This site on a HicB-like antitoxin domain-containing protein from Pseudomonadota asks a binder to handle several kinds of chemistry at once. Its strands expose an aromatic ring, small residues and backbone groups that need hydrogen-bond partners, while the surrounding loops and helices carry acidic side chains.

The target sequence is: MKYFYAVVHKDEDSAYGVHFPDLPGCFSAADDLEDVVPNAIEAMELWLEDQAEPAASSVTAIREQAAEDLAEGAFLIAVPRMTTSGKLTRVNLSLDMGTLAAIDTAARDRKLTRSAFLAEAARNEIQGRH

The starting minibinder, 81 residues long, is: PSLLERLLSEFEEKLEIKKRRGENPVNLFAQYASKLNKHARQGRLDPDDVIDALEYMKRIAEDPGVNRNFRWAMEAARAHR

Co-folded model of the target and the binder:
């Protein structure tokens, strides 16, 4: 799995701020530590959506580039690159009718198509979000 | 309205909501700083206009908690000049 290292800083009485040395101009923030990684993933995915993906630097290279930030109390996180092709592919599934009805009800309540709901649910499970 | 005007208007509107709720604006600032820098990188906004916009956004945010992201965003925008 490919990772981009991000620099995280939290000033007193502030939110967490995040930037990616390998993705210039990619920023995120979070009020709580538990949201830092999910928000960074979202920011990274948006940054990469319409451009060539750069190479990921080693942690050693990032520590050197971020030396001033680290000296001021910043820390590094490894943000996983969740690759999608962006192309849709058709699949056939066999599901219990009751399960399918529950899926369609939940999708409708969240204003999602069946496919969008299933993809989001699978992504959340893969990332450990519950 | 121009792309820049639209983005700043969106930021102002959402910032006002944050202020009414007593919520800090740092994540909101980061999101819009990212959008501005992306457009500058893609040639859709002049980097000098992005620099001015970032300075404006920092000023109206009125929260020193944005200062780290502001410095990072300014550095990135200047690299596109």

Every structure and binding effect described here is computed, and none is measured.

At the start, binder helix 2 lays Ala30 and Ala33 against target Phe27, bonds to the strand backbone through Asn27 and Ser34, and reaches target Leu46 and Asp50 with Lys38. Binder helix 4 brings Trp72 and Ala73 to the same phenylalanine and sets Arg68 beside target His9, Asp69 and Glu72. Each candidate carries mutations in the binder and is compared with the parent sequence, meaning the best design up to that point.

Computed against the starting parent sequence, p.Ser34Phe/p.Arg68Leu is negative for binding. The mutations remove the hydroxyl that bonds to the backbone of target Phe27 and the charge that pairs with target Asp69 and Glu72. The candidate cannot be placed reliably on the target, so its new contacts are unknown and neither mutation can be singled out.

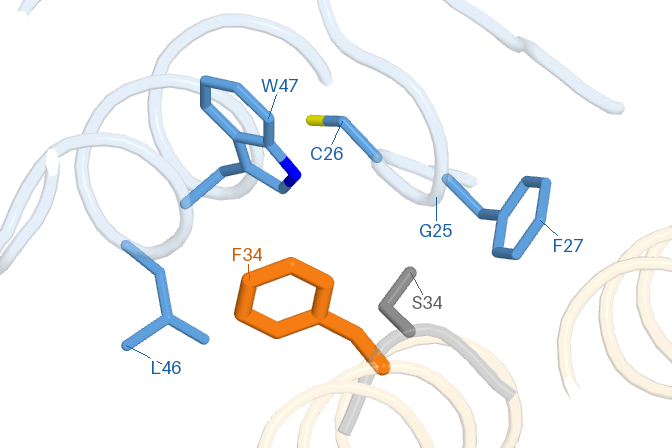
The p.Ser34Phe mutation near target Phe27, Leu46 and Trp47, with the old side chain in gray, the new one in orange and target residues in blue. Here and below, any dashes link polar atoms that lie close in one sampled model; only those that persist from model to model count as bonds in the text.

In mutant p.Arg41Ala, predicted target binding is preserved. Arginine on binder helix 2 rests against target Gln51, whereas alanine finds no lasting partner. Binder Ser34 and Lys38 add backbone hydrogen bonds to target Gly25 and Trp47, which may offset the loss. The parent sequence stays as it is.

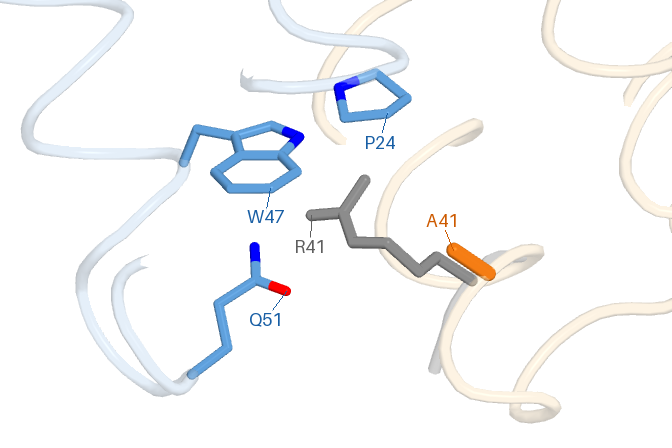
The p.Arg41Ala mutation beside target Pro24, Trp47 and Gln51.

The computed binding verdict on p.Asn69Leu is a large improvement. Asparagine on binder helix 4 only grazes the target strands, while leucine settles against target Gly17 and Phe27. Glycine leaves room beside the aromatic ring, and a nonpolar side chain probably fills it without the cost of burying an amide. Binder Arg68 also gains a salt bridge to target Asp11. This candidate becomes the parent sequence.

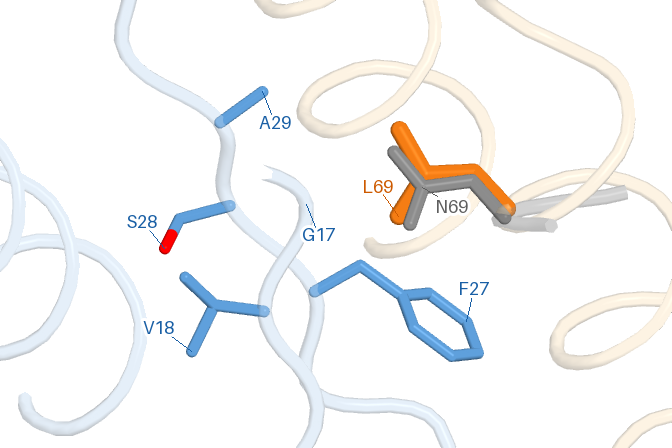
The p.Asn69Leu mutation among target Gly17, Val18, Phe27, Ser28 and Ala29.

The model suggests that p.Asn24His/p.Ser34Asn leaves affinity about where it was. In the binder loop, histidine gives up the hydrogen bond from Asn24 to target Asp31. On helix 2, Asn34 keeps serine's bond to the backbone of target Phe27 and also leans on that residue. The changes may cancel or may each matter little, and neither is kept.

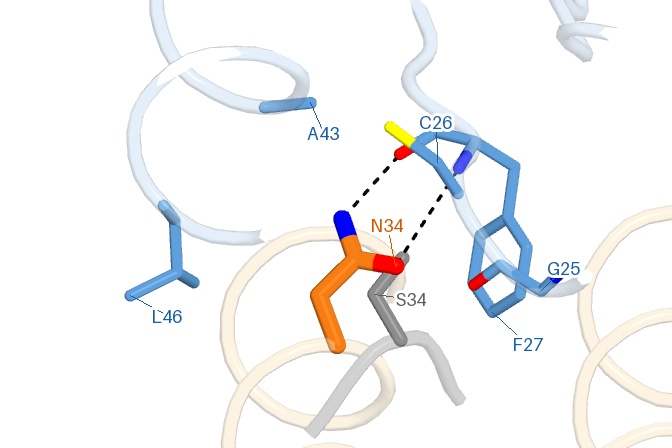
The p.Ser34Asn mutation with target Gly25, Cys26, Phe27 and Leu46.

Relative to the parent sequence, p.Arg68Tyr/p.Arg71Glu computes as strongly negative for binding. Tyrosine still bonds to target His9, but cannot replace arginine's salt bridges to target Asp11, Asp69 and Glu72. Binder Arg71 only brushes target Glu72, and glutamate there holds no contact. Making helix 4 more negative beside an acidic patch is a plausible cause, though the two mutations are not separated.

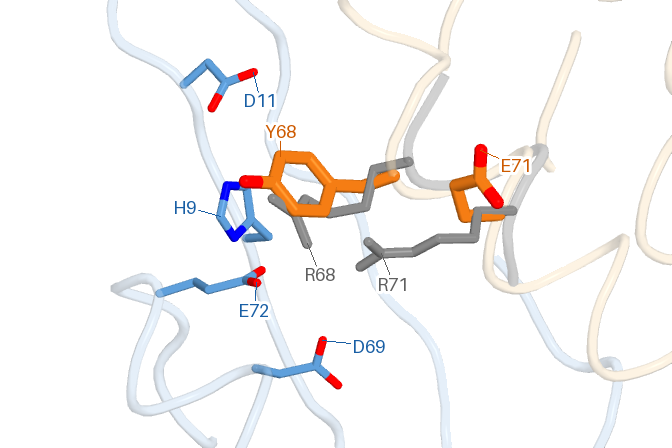
The p.Arg68Tyr/p.Arg71Glu mutations facing target His9, Asp11, Asp69 and Glu72.

Mutant p.Arg68Gln/p.Leu69Met shows diminished binding in the prediction. Glutamine stays against target His9 and bonds to target Asp69, but forms no salt bridges. Methionine covers target Gly17 and Phe27 as leucine does. On helix 2, binder Asn27 and Lys38 lose their bonds to the backbone of target Ala29 and Leu46, so the pair may disturb how the whole binder sits.

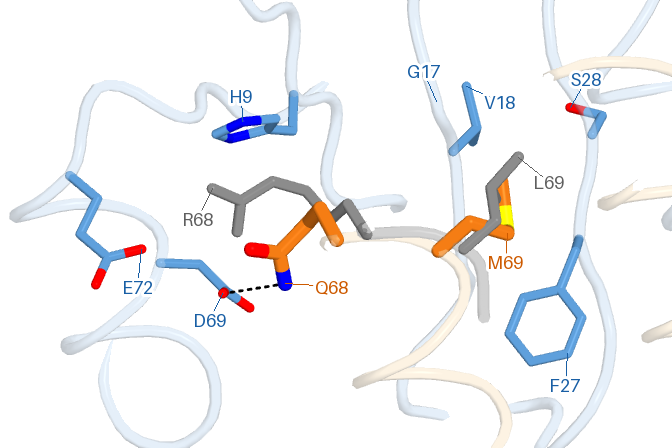
The p.Arg68Gln/p.Leu69Met mutations with target His9, Gly17, Phe27, Asp69 and Glu72.

For p.Ala30Thr/p.Trp72Leu, the verdict is that modelled binding worsens greatly. Threonine touches target Phe27 and Ser28 as alanine does, and leucine reaches much of the strand surface that tryptophan covers. However, binder Val26 and Asn27 both come away from target Ala29. A branched residue at position 30 could be lifting helix 2, but this candidate cannot distinguish that from the loss of the large ring.

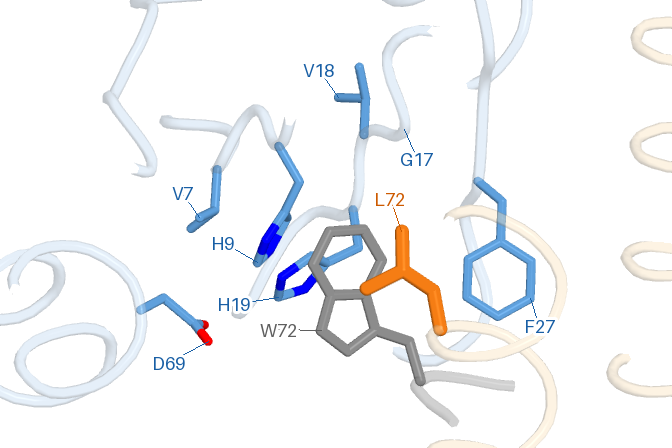
The p.Trp72Leu mutation over target His9, Gly17, Val18, His19 and Phe27.

According to the model, p.Ala30Val/p.Arg68Tyr leaves affinity lower than before. Valine extends alanine's contacts to target Ala29, and tyrosine trades the salt bridges for backbone hydrogen bonds to target His9, Ala15 and Gly17. Meanwhile binder Asn24 and Asn27 lose their bonds to target Asp31 and Ala29. The new contacts apparently fail to repay those given up.

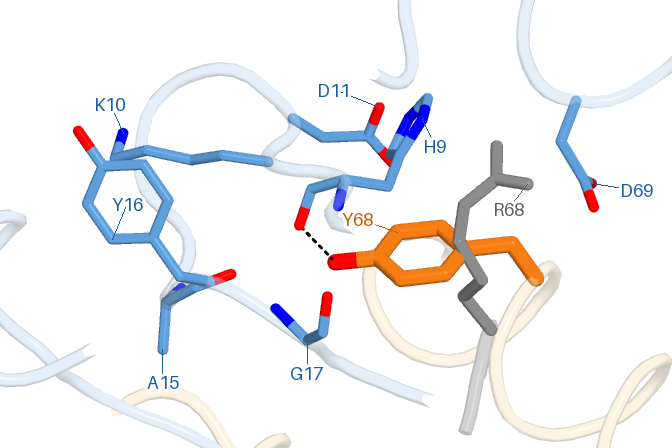
The p.Arg68Tyr mutation near target His9, Asp11, Ala15, Gly17 and Asp69.

Computed against the parent sequence, p.Lys38Phe is negative for binding. Lysine on binder helix 2 donates hydrogen bonds to the backbone of target Leu46 and Glu49, whereas phenylalanine merely skims target Gln51. Exposed carbonyl oxygens suit an ammonium group, and the ring's lack of a donor probably explains the decline.

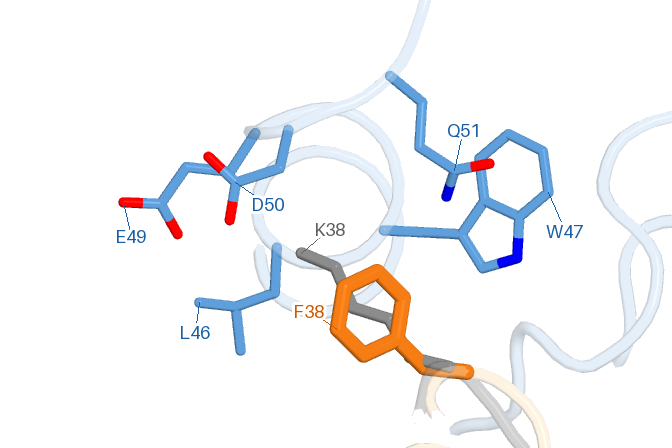
The p.Lys38Phe mutation beside target Leu46, Trp47, Glu49 and Gln51.

With mutant p.Arg68Leu, target binding is predicted to be preserved. Leucine remains against target His9 while giving up the hydrogen bond and all of arginine's salt bridges. Those charge pairs may be worth little on balance, as is common where water competes for them. This also casts suspicion on binder Phe34 in the first candidate, although the parent differs. Arg68 is retained.

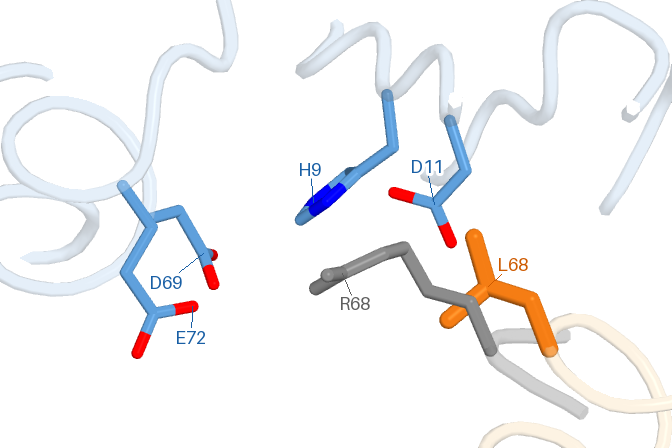
The p.Arg68Leu mutation with target His9, Asp11, Asp69 and Glu72.

The predicted verdict on p.Leu69Tyr is much worse binding. Tyrosine bonds to the backbone of target Tyr16 and Gly17 but abandons leucine's contact with target Phe27. Binder Val26, Ala33 and Asn37 also lose packing along helix 2. The longer, rigid side chain seems to fit only by displacing other parts of the interface.

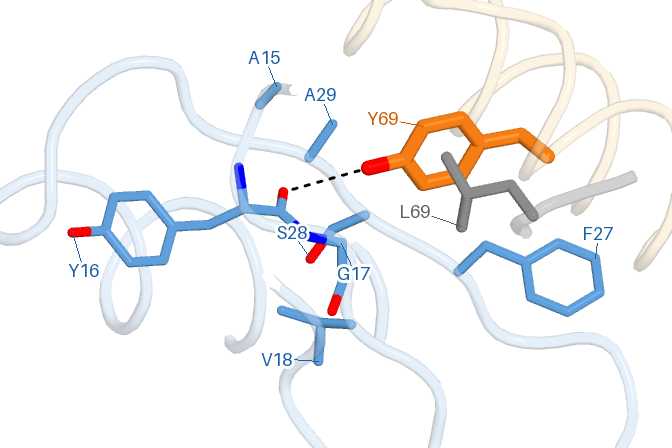
The p.Leu69Tyr mutation among target Tyr16, Gly17, Phe27 and Ala29.

The model suggests that p.Ala30Leu leaves affinity far lower than before. Leucine keeps alanine's contacts with target Phe27 and Ser28 and adds Ala29, yet binder Asn24 loses target Asp31, and binder Val26 loses target Ala15 and Ala29. With only one mutation involved, the likely reading is that helix 2 runs too close to the strand here to accept extra bulk.

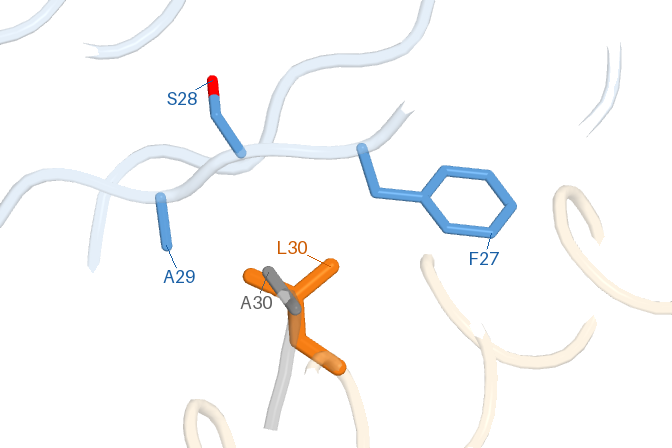
The p.Ala30Leu mutation against target Phe27, Ser28 and Ala29.

Set against the parent sequence, p.Ala30Phe/p.Lys38Asn computes as strongly negative for binding. No dependable bound arrangement emerges, so contacts cannot explain the result. A ring in alanine's place could crowd target Phe27 and Ser28, and asparagine may be too short for the target carbonyls that lysine reaches.

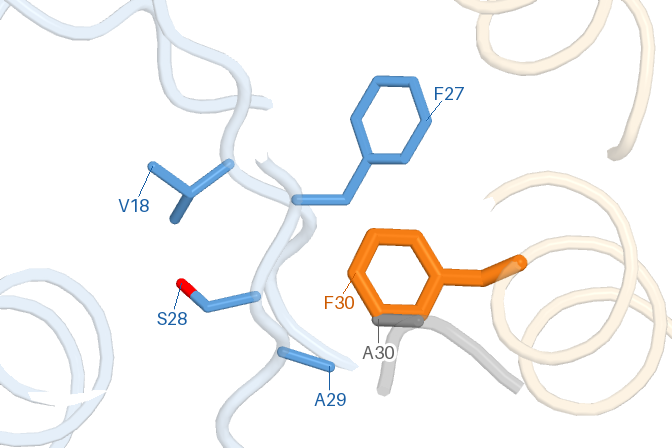
The p.Ala30Phe mutation with target Val18, Phe27, Ser28 and Ala29.

In mutant p.Ser34Tyr, expected binding is sharply diminished. Tyrosine reaches target Cys26, Leu46 and Trp47 and bonds to the backbone of the last, but forfeits serine's bond to target Phe27. Binder Asn27 and Lys38 also lose backbone bonds to target Ala29 and Leu46. Since asparagine is tolerated at position 34 in an earlier pair, the site appears to suit a compact polar group.

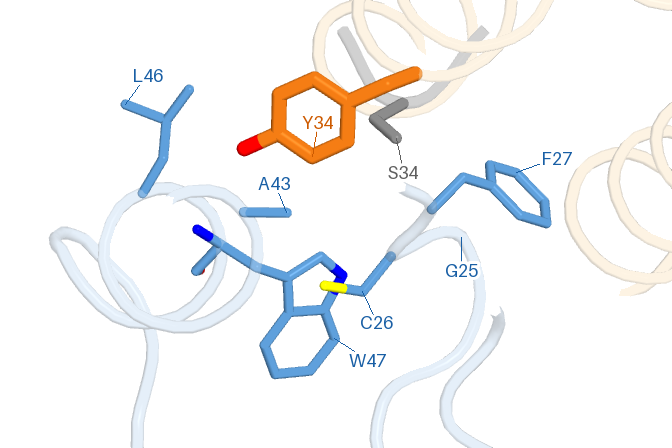
The p.Ser34Tyr mutation near target Cys26, Phe27, Leu46 and Trp47.

The verdict for p.Gly65His is a large drop in computed binding. Glycine on binder helix 4 makes only glancing contact with target Ser14, while histidine presses against both Asp13 and Ser14 in that loop. Binder Val26 and Asn27 lose contacts with target Ala29. Having no side chain may be what lets the helix approach the loop closely.

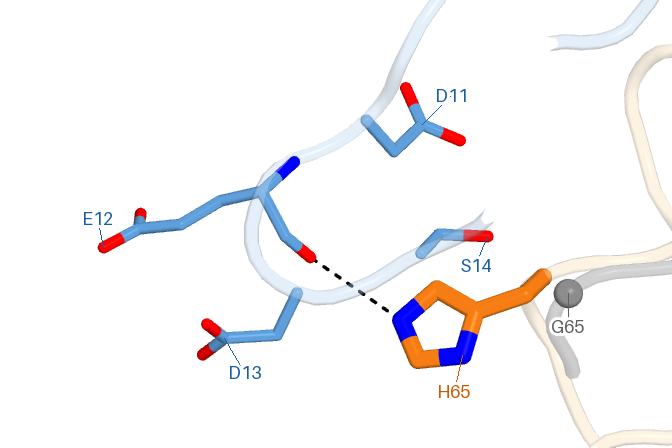
The p.Gly65His mutation beside target Asp11, Glu12, Asp13 and Ser14.

The model indicates that p.Arg41Gly/p.Trp72Tyr leaves affinity higher than before. Glycine drops the contacts that arginine makes in this parent with target Pro24, Trp47 and Gln51, and binder Lys38 now lies against the latter two. Tyrosine keeps a ring on target His19 and Phe27, exchanges target Gly17 and Val18 for His9, and adds a hydrogen bond to target Asp69. Either the new bond or the room given to lysine could contribute. Both mutations pass into the parent sequence.

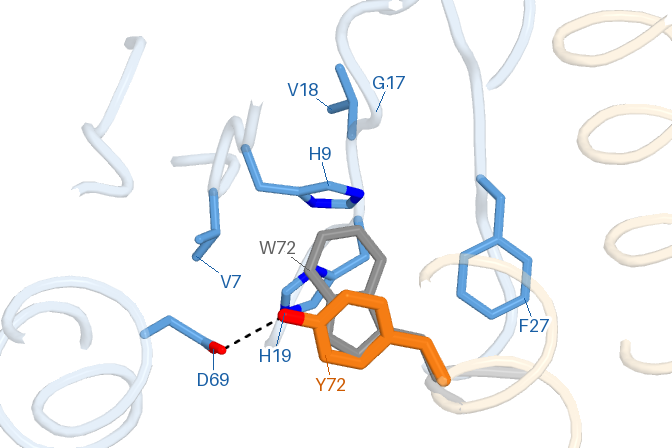
The p.Trp72Tyr mutation among target His9, His19, Phe27 and Asp69.

Computed against this new parent, p.Asn27Leu is positive for binding. Asparagine on binder helix 2 both touches target Ala29 and bonds to its backbone, while leucine keeps only the packing. No added contact explains the gain, though a nonpolar group may be cheaper to bury against alanine, and leucine generally favors a helix more than asparagine does. Leu27 is carried forward.

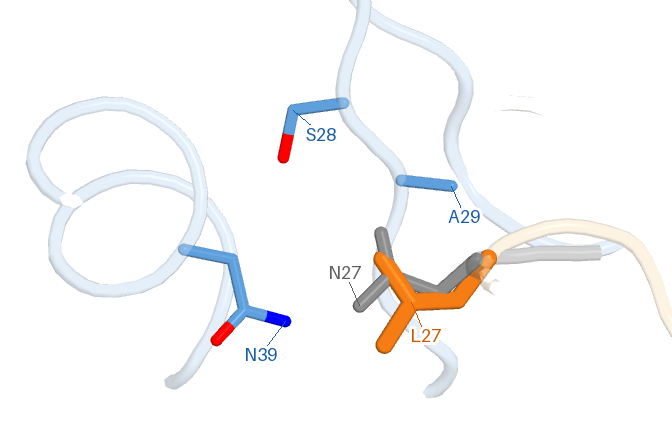
The p.Asn27Leu mutation with target Ser28, Ala29 and Asn39.

Mutant p.Lys38Met has diminished predicted binding. Methionine lies along target Trp47 as lysine does, but cannot bond to the backbone of target Leu46 and Glu49. Because the two side chains are similar in shape, the comparison points to lysine's charged tip, in agreement with the phenylalanine result.

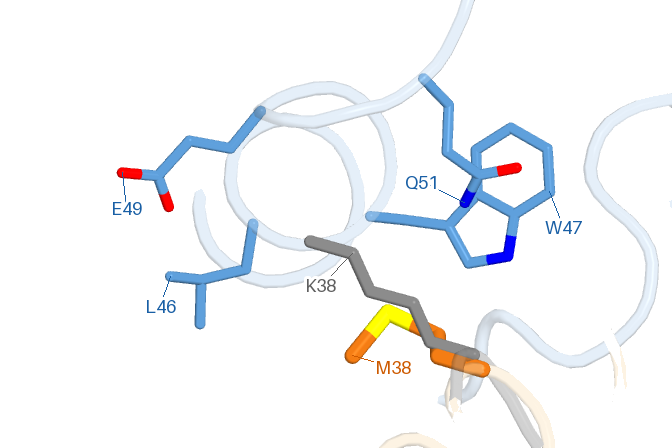
The p.Lys38Met mutation beside target Leu46, Trp47, Glu49 and Gln51.

The modelled verdict on p.Tyr72Leu is that binding holds steady. Leucine keeps target His19 and Phe27 covered while losing tyrosine's contacts with target His9 and Asp69, including the hydrogen bond. Nonpolar packing therefore seems to be the main job here. That makes binder Thr30 the likelier culprit in p.Ala30Thr/p.Trp72Leu, though the backgrounds differ. The parent sequence keeps Tyr72.

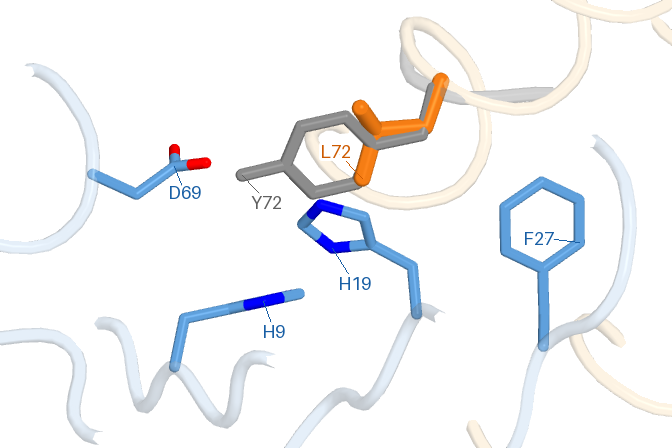
The p.Tyr72Leu mutation over target His9, His19, Phe27 and Asp69.

The best design overall is p.Asn27Leu/p.Arg41Gly/p.Asn69Leu/p.Trp72Tyr. Its predicted binding is far better than that of the start, and its interface is modelled with confidence.

Its sequence is: PSLLERLLSEFEEKLEIKKRRGENPVLLFAQYASKLNKHAGQGRLDPDDVIDALEYMKRIAEDPGVNRLFRYAMEAARAHR

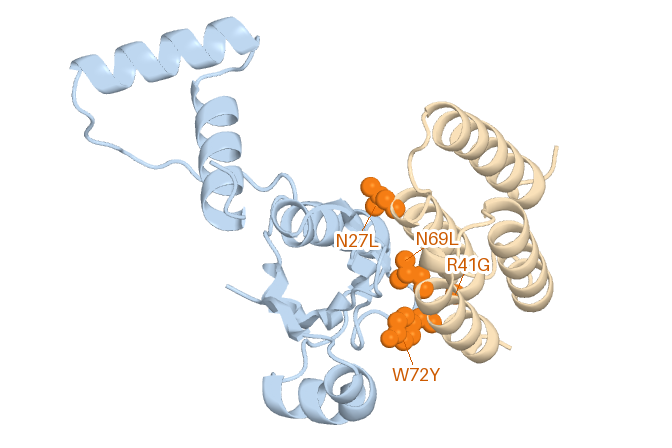
The whole final complex, with the target in pale blue, the binder in pale orange and the side chains that differ from the start as orange spheres.

The predictions favor a binder that surrounds target Phe27 with closely fitted nonpolar side chains. Binder Leu69, against target Gly17 and Phe27, has the clearest support, with both asparagine and tyrosine faring much worse. Binder position 72 should cover target His19 and Phe27, which tyrosine and leucine do about equally well. Binder Ala30, Ala33 and Ala73 complete the enclosure, although only position 30 is varied, and every candidate that enlarges it falls behind. Nearby, leucine is preferred to asparagine at binder position 27, against target Ala29.

The best-supported polar contacts go to the target backbone. They call for a compact hydrogen-bonding residue such as serine at binder position 34, facing target Phe27, and lysine at binder position 38, reaching target Leu46 and Glu49. Binder position 41 needs no long side chain. Binder Arg68 complements the acidic patch, but leucine resting on target His9 serves about as well.

The predictions argue against added bulk at binder positions 30, 34 and 65, tyrosine at 69, nonpolar replacements for Lys38 and, more tentatively, a more negative helix 4. Several poorly ranked candidates gain contacts at the mutated residue while losing others along helix 2, so the side chain to favor is one that fits its own site and leaves both helices seated.